Client: A phenylalanine sits in a loop just ahead of a helix at this site on SecA, the protein translocase subunit from Pseudomonadota. What suits a minibinder here?

Target: MVNIINAMEPEIEKLSDEELKGKTAEFRARLEKGEVLENLIPEAFAVVREASKRVFGMRHFDVQLLGGMVLNERCIAEMRTGEGKTLTATLPAYLNALTGKGVHVVTVNDYLAQRDAENNRPLFEFLGLTVGINLPGMPAPAKREAYAADITYGTNNEYGFD

Starting binder: GPRRILRLIFEFESGDTAIVSITRQDGEVTMELVRARASAENLRFALRIAGLFADVMENSDDVDDFFGDDQSEQVMTIRVRAN

Here is the predicted structure of the unmutated complex.
């Protein structure tokens, strides 16, 4: 899998910013036509890596690509490679957001929910996804808007991401 | 070549734990089960995932860049949900 992702890099690197952003719509159209989400993994991860290179100047390492696949399978995310912003978690978040069902990313407190959402927002918005923040005590209209986003960061004390 | 250690810490929802160290030195990769307090099923999962990381540590061109110039060890905590 990692080798397949790396083999795509020369072609993905050639895409303009608009063509790279357009991959999100292409992936969604393929899912609507019945392609399974697992088939998209190598190309989706290659797209996120290229977007991260352009937006943050940070390229995912091979171990981070593998970490993203592991997190996508069965794991509650916490990969401790580097402090603050971890690139590994962006891979499964993007992939699962393609379904349109919404992805919830849980953090330990309000500060981290806001920080992580704002740190990753440029990447996800570059790729055509919306980002929301759900905090305790928000008015109901604001909560509905946050949950309508493709990816929502929250502060609940739950183990799962739904 | 420098000695690089990827330490994988598996924390299962059941409370089980496993720690696997993957060492790369001079092109050779070894795995060591450092500690396990886990059912056979959860240990098998941890060793399967560790084997995948060992394959990447053995075959990838960017391993030294991942560790950087001054780091001999990186730690990765993997929290595993129940089925």
């Amino acid at each position: 899998m990692v080798n397949i992702i790396n083999a795509m890099e020369p072609e993905i690197e050639k895409l303009s910013d608009e063509e790279l952003k357009g991959k999100t719509a292409e992936f969604r159209a393929r899912l609507e036509k019945g392609e399974v989400l697992e088939n998209l993994i190598p190309e989706a991860f290659a797209v996120v890596r290229e977007a991260s290179k352009r937006v943050f100047g940070m390229r995912h390492f091979d171990v981070q690509l593998l970490g993203g696949m592991v997190l996508n399978e069965r794991c509650i995310a916490e990969m401790r490679t580097g402090e603050g912003k971890t690139l590994t978690a962006t891979l499964p978040a993007y992939l699962n957001a393609l379904t349109g069902k919404g992805v919830h990313v849980v953090t330990v407190n309000d500060y981290l929910a806001q920080r992580d959402a704002e740190n990753n927002r440029p990447l996800f918005e570059f790729l055509g996804l919306t980002v929301g923040i759900n905090l305790p005590g928000m008015p109901a209209p604001a909560k509905r808007e946050a949950y309508a986003a493709d990816i929502t960061y929250g502060t609940n004390n739950e183990y799962g991401f739904d | 070549g420098p000695r690089r250690i990827l330490r994988l810490i598996f924390e299962f929802e059941s409370g089980d734990t496993a720690i696997v160290s993957i060492t790369r030195q001079d092109g050779e990769v070894t795995m060591e089960l450092v500690r396990a307090r886990a059912s056979a099923e959860n240990l098998r999962f941890a060793l399967r995932i560790a084997g995948l990381f060992a394959d990447v540590m053995e075959n990838s061109d960017d391993v030294d860049d991942f560790f950087g110039d001054d780091q001999s060890e990186q730690v990765m905590t993997i929290r595993v949900r129940a089925n």

Consultant: Every structure and binding outcome here is a computed prediction, with no laboratory measurement behind it.

Client: The first trial is Phe66Tyr, in the binder's second helix. The phenylalanine rests against target Phe61 and Val63.

Consultant: Predicted affinity rises, making this the current lead. Tyrosine keeps both contacts, and binder Phe53 gains target Val63, so the neighbouring packing may settle more snugly.

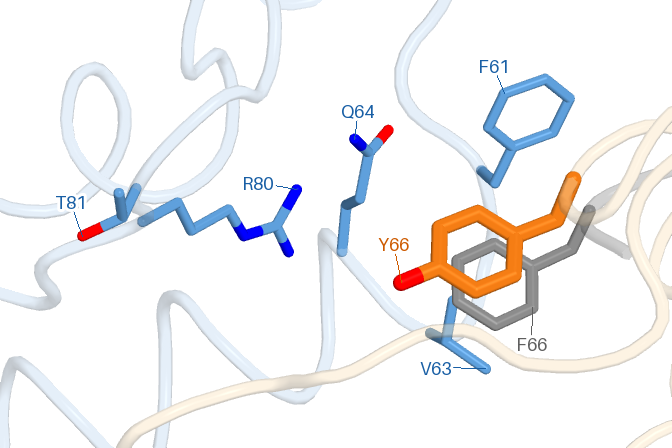
Phe66Tyr near target Phe61, Val63 and Gln64, with the old side chain gray, the new one orange and target residues blue. The close-ups each come from a single predicted structure, whose polar contacts are dashed; a bond that most other predictions lack is treated as absent in the text.

Client: What about Leu52Tyr, in the first helix? The leucine touches target Leu66.

Consultant: It is predicted to be deleterious and is dropped. Tyrosine still meets Leu66, so the contacts alone don't explain the loss.

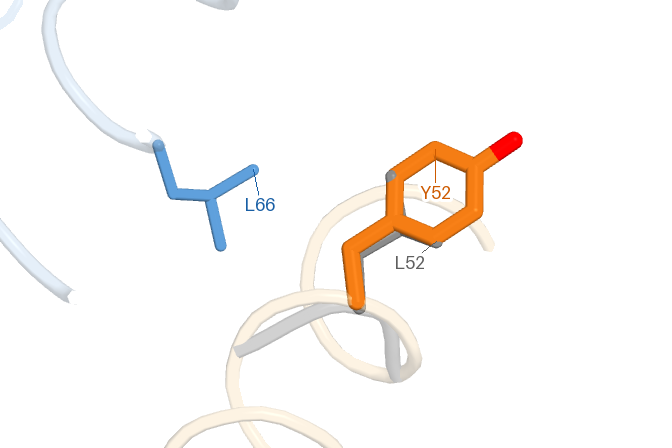
Leu52Tyr beside target Leu66.

Client: In the same helix, Ile49 lies against target Val70. How does Ile49Ala fare?

Consultant: Predicted affinity falls sharply, so isoleucine stays. Alanine makes no lasting contact, and binder Phe53 loses target Val63. A methyl group is probably too short to reach this hydrophobic surface.

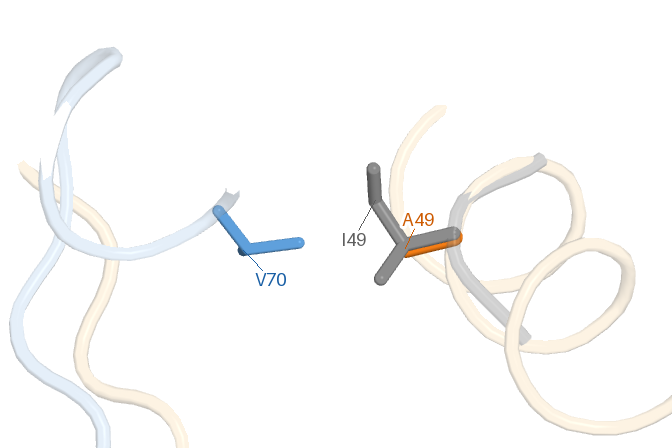
Ile49Ala opposite target Val70.

Client: And Asp62Gln? This binder loop aspartate forms a salt bridge with target Arg59 and touches target Phe61 and Asp62, hydrogen bonding to the latter's backbone despite their like charges.

Consultant: The replacement is predicted to be very damaging and is discarded. Glutamine retains only the backbone hydrogen bond. Losing the salt bridge and packing apparently outweighs any relief from repulsion.

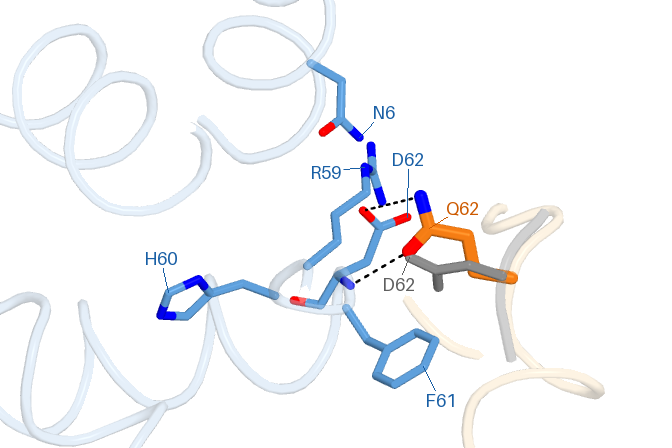
Asp62Gln near target Arg59, Phe61 and Asp62.

Client: Phe53Leu alters a first-helix residue that contacts target Val63 and Leu66.

Consultant: Predicted affinity falls, and phenylalanine remains. Leucine reaches the same partners, though it may fill the space between them less fully.

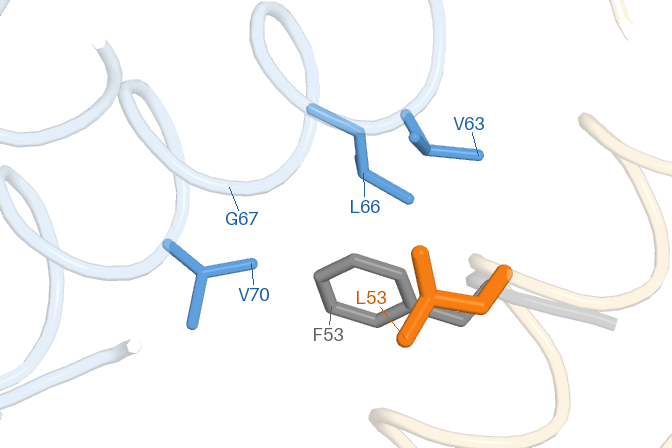
Phe53Leu with target Val63, Leu66, Gly67 and Val70.

Client: What does Tyr66Ile do, where the tyrosine meets target Phe61 and Val63?

Consultant: It is predicted to be strongly deleterious, so the current lead stands. The binder can no longer be placed reliably. Isoleucine is hydrophobic, but its branched shape probably cannot stand in for a flat ring.

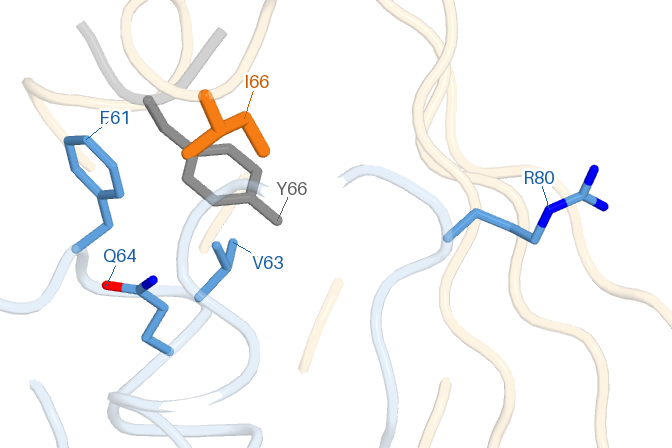
Tyr66Ile near target Phe61, Val63 and Gln64.

Client: And Tyr66Arg, starting from those same contacts?

Consultant: Predicted affinity drops steeply, and tyrosine stays. Arginine touches target Phe61 but misses Val63. Binder Phe67 and Val75 pick up target Phe61 and Arg80 respectively, while binder Ile49 and Asp65 lose their partners. A flexible, charged chain seems to unsettle this nonpolar patch.

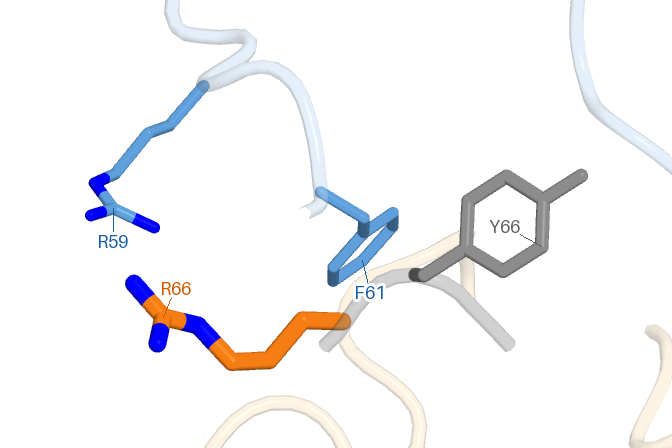
Tyr66Arg with target Arg59 and Phe61, the old binder overlaid on the new pose.

Client: Next door, binder Asp65 leans on target Phe61. What follows from Asp65Pro?

Consultant: A large fall in predicted affinity rules it out. No dependable binding arrangement emerges. Proline lacks the amide hydrogen used in helical bonding, and may distort the second helix.

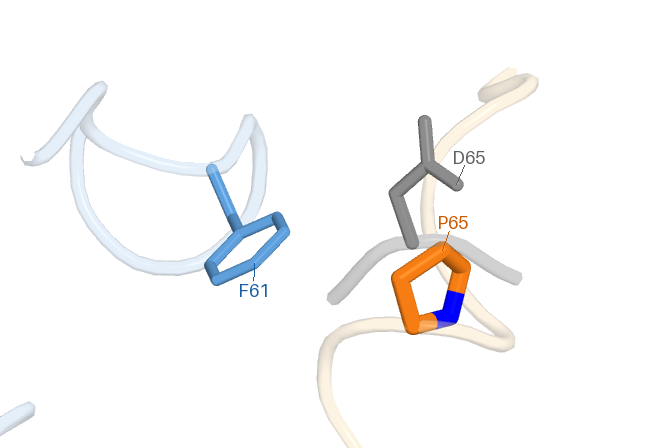
Asp65Pro beside target Phe61.

Client: Val75Ala is in the binder's fourth strand, where valine only grazes target Arg80.

Consultant: It is predicted to be neutral and isn't kept. Alanine brushes target Arg80 and Thr81, and binder Arg79 moves its backbone hydrogen bond from target Ile76 to Ala77. The valine side chain probably contributes little.

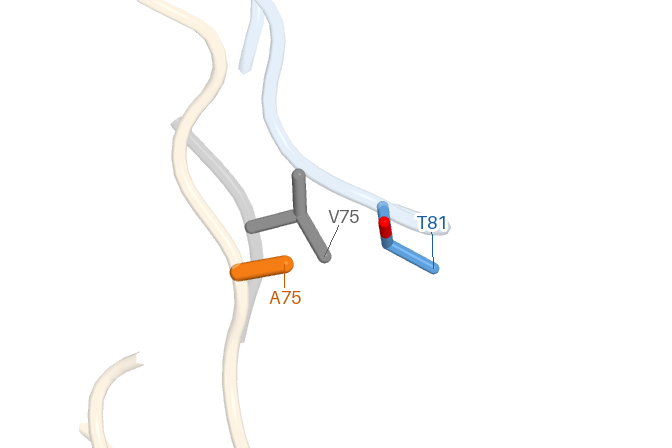
Val75Ala near target Thr81.

Client: How about Glu13Ile? That binder loop glutamate has no consistent contact with the target.

Consultant: It is predicted to be severely damaging, so glutamate stays. The binder's placement becomes uncertain, which the contacts don't explain. Perhaps the loop needs a polar residue to hold its shape.

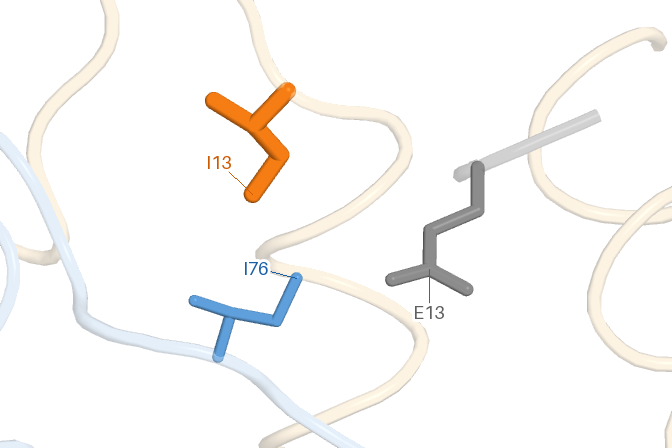
Glu13Ile near target Ile76, the variant overlaid on the earlier design's pose.

Client: Asp62Ile returns to the binder aspartate that pairs with target Arg59 and touches target Phe61 and Asp62.

Consultant: Predicted affinity falls a long way, leaving the current lead unchanged. There is no trustworthy pose to inspect. With glutamine also faring badly, this position likely needs a short side chain offering both negative charge and a hydrogen bond acceptor.

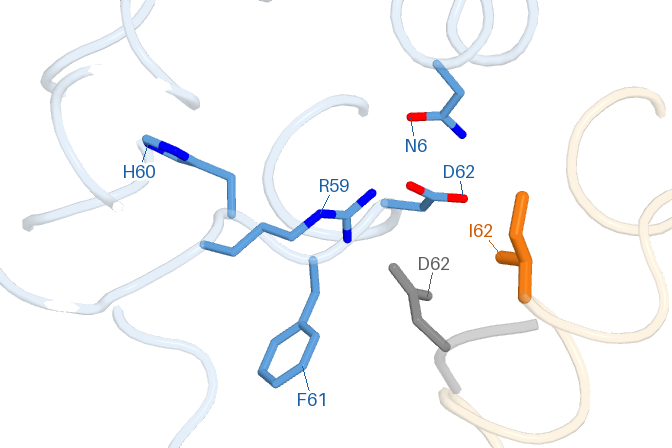
Asp62Ile near target Arg59, Phe61 and Asp62.

Client: What of Arg79Tyr, in the fourth strand? The arginine's backbone hydrogen bonds to that of target Ile76.

Consultant: It is predicted to be tolerated, without gain, and isn't adopted. The pose shifts: tyrosine pairs with the backbone of target Ala77 and Glu78 and contacts target Glu78, Arg80 and Val108. Binder Thr77 adds a backbone bond to target Arg80. Strand pairing uses main-chain atoms, which may explain why either side chain serves.

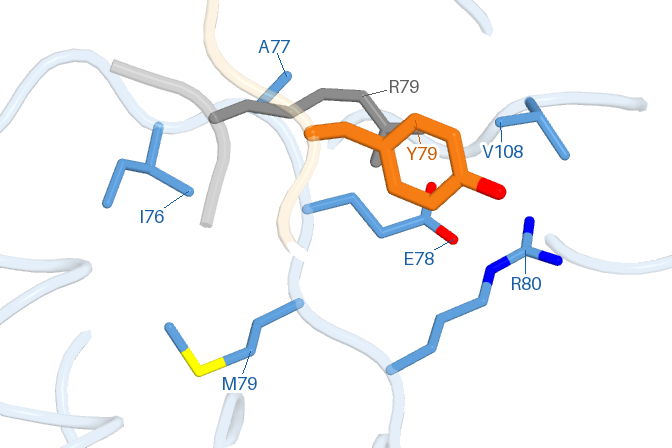
Arg79Tyr with target Ile76, Ala77, Glu78, Arg80 and Val108.

Client: Tyr66Lys replaces the ring lying against target Phe61 and Val63. What happens?

Consultant: This is predicted to be highly deleterious and is set aside. Lysine loses both contacts and sits near the similarly charged target Arg59. Some contacts form elsewhere, but binder Ile49, Leu52 and Asp65 lose theirs. Repulsion may contribute, though the missing ring is what lysine, arginine and isoleucine share.

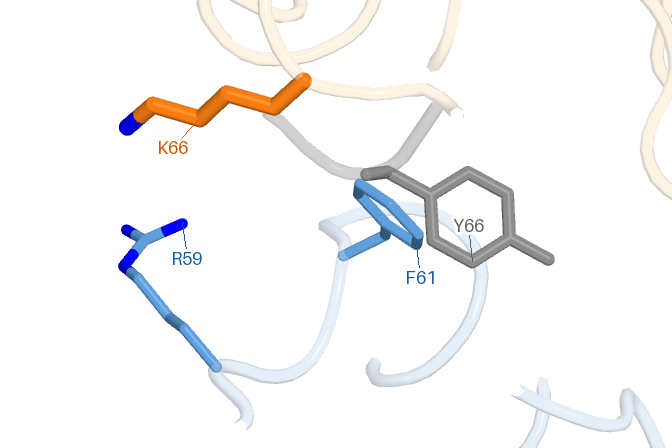
Tyr66Lys with target Arg59 and Phe61, the old binder overlaid on the new pose.

Client: Ala46Val is in the first helix, where alanine has no persistent target contact.

Consultant: It is predicted to be beneficial and joins Tyr66 in the current lead. Valine has no lasting target contact either, so the interface offers no explanation. It might improve packing within the binder.

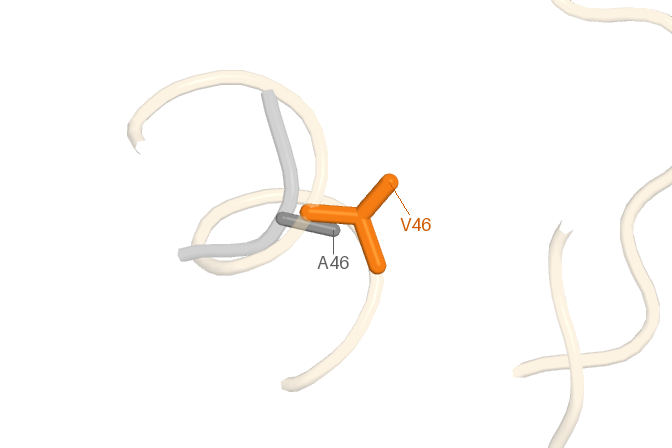
Ala46Val, with no target residue close enough to be drawn.

Client: And Ile78Phe, in the fourth strand? The isoleucine touches target Cys75.

Consultant: Predicted affinity rises, and the replacement is carried forward. Phenylalanine keeps Cys75 and reaches Gly67, Val70 and Leu71 on the target helix, while binder Tyr66 gains target Gln64. Glycine has no side chain, so it plausibly leaves a hollow that the larger ring fills.

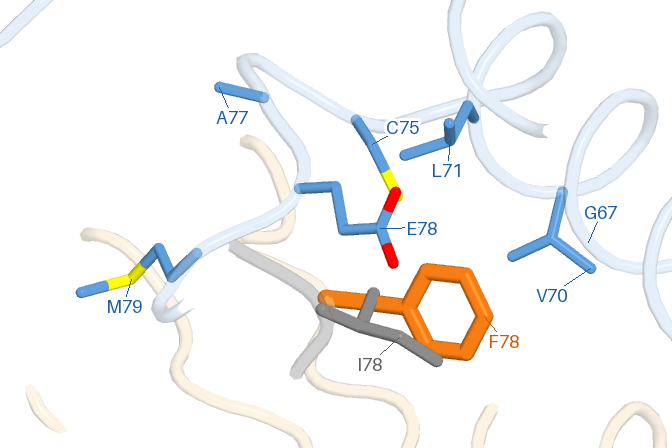
Ile78Phe among target Gly67, Val70, Leu71 and Cys75.

Client: In that background, what does Tyr66Phe do? The tyrosine now meets target Phe61, Val63 and Gln64.

Consultant: The reversal is predicted to be neutral, so tyrosine remains. Phenylalanine keeps Phe61 and Val63 but loses Gln64. The ring seems to matter most, and the hydroxyl's earlier advantage may depend on the surrounding sequence.

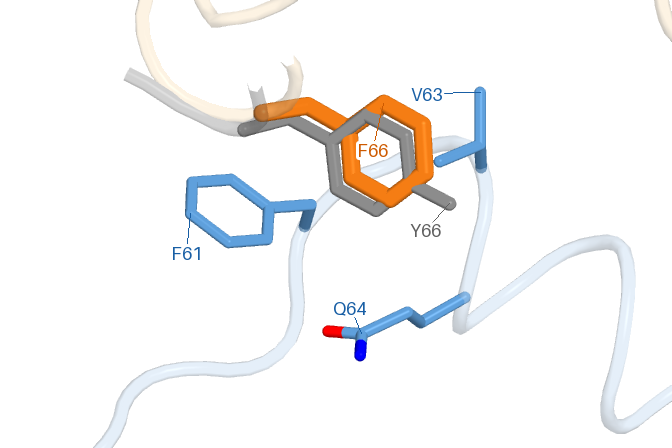
Tyr66Phe beside target Phe61, Val63 and Gln64.

Client: Which design comes out best overall?

Consultant: The one carrying Ala46Val, Phe66Tyr and Ile78Phe. Its predicted binding is far better than the starting design's, and its interface is modelled with confidence.

Final binder: GPRRILRLIFEFESGDTAIVSITRQDGEVTMELVRARASAENLRFVLRIAGLFADVMENSDDVDDYFGDDQSEQVMTFRVRAN

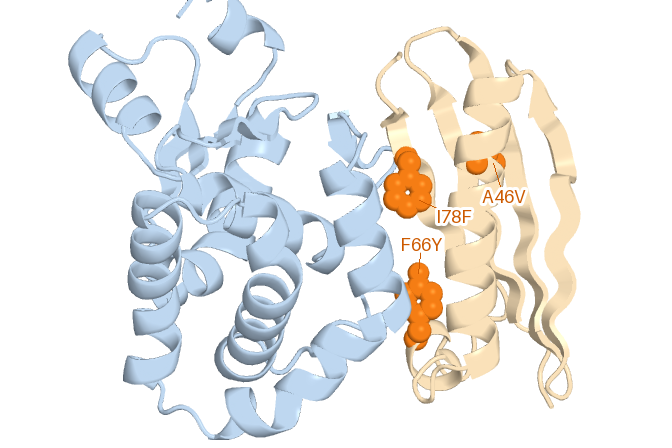
The final complex, with the target pale blue, the binder pale orange and side chains that differ from the start as orange spheres.

Client: So what does this target want from a binder?

Consultant: The predictions favor an aromatic ring at binder position 66, against target Phe61 and Val63, and aspartate at binder position 62, facing target Arg59. Along the target helix, they prefer binder Ile49, Leu52 and Phe53 covering target Val70, Leu66 and Val63, with binder Phe78 reaching toward target Gly67. The binder's fourth strand pairs with the target's backbone and accepts some variety at positions 75 and 79. Binder Val46 and Glu13 are also favored, for less clear reasons.

They argue against shrinking binder residue 49 or 53, putting tyrosine at 52, removing the charge at 62, or introducing proline at 65 or isoleucine at 13. At 66, they disfavor trading the ring for a branched or positively charged side chain.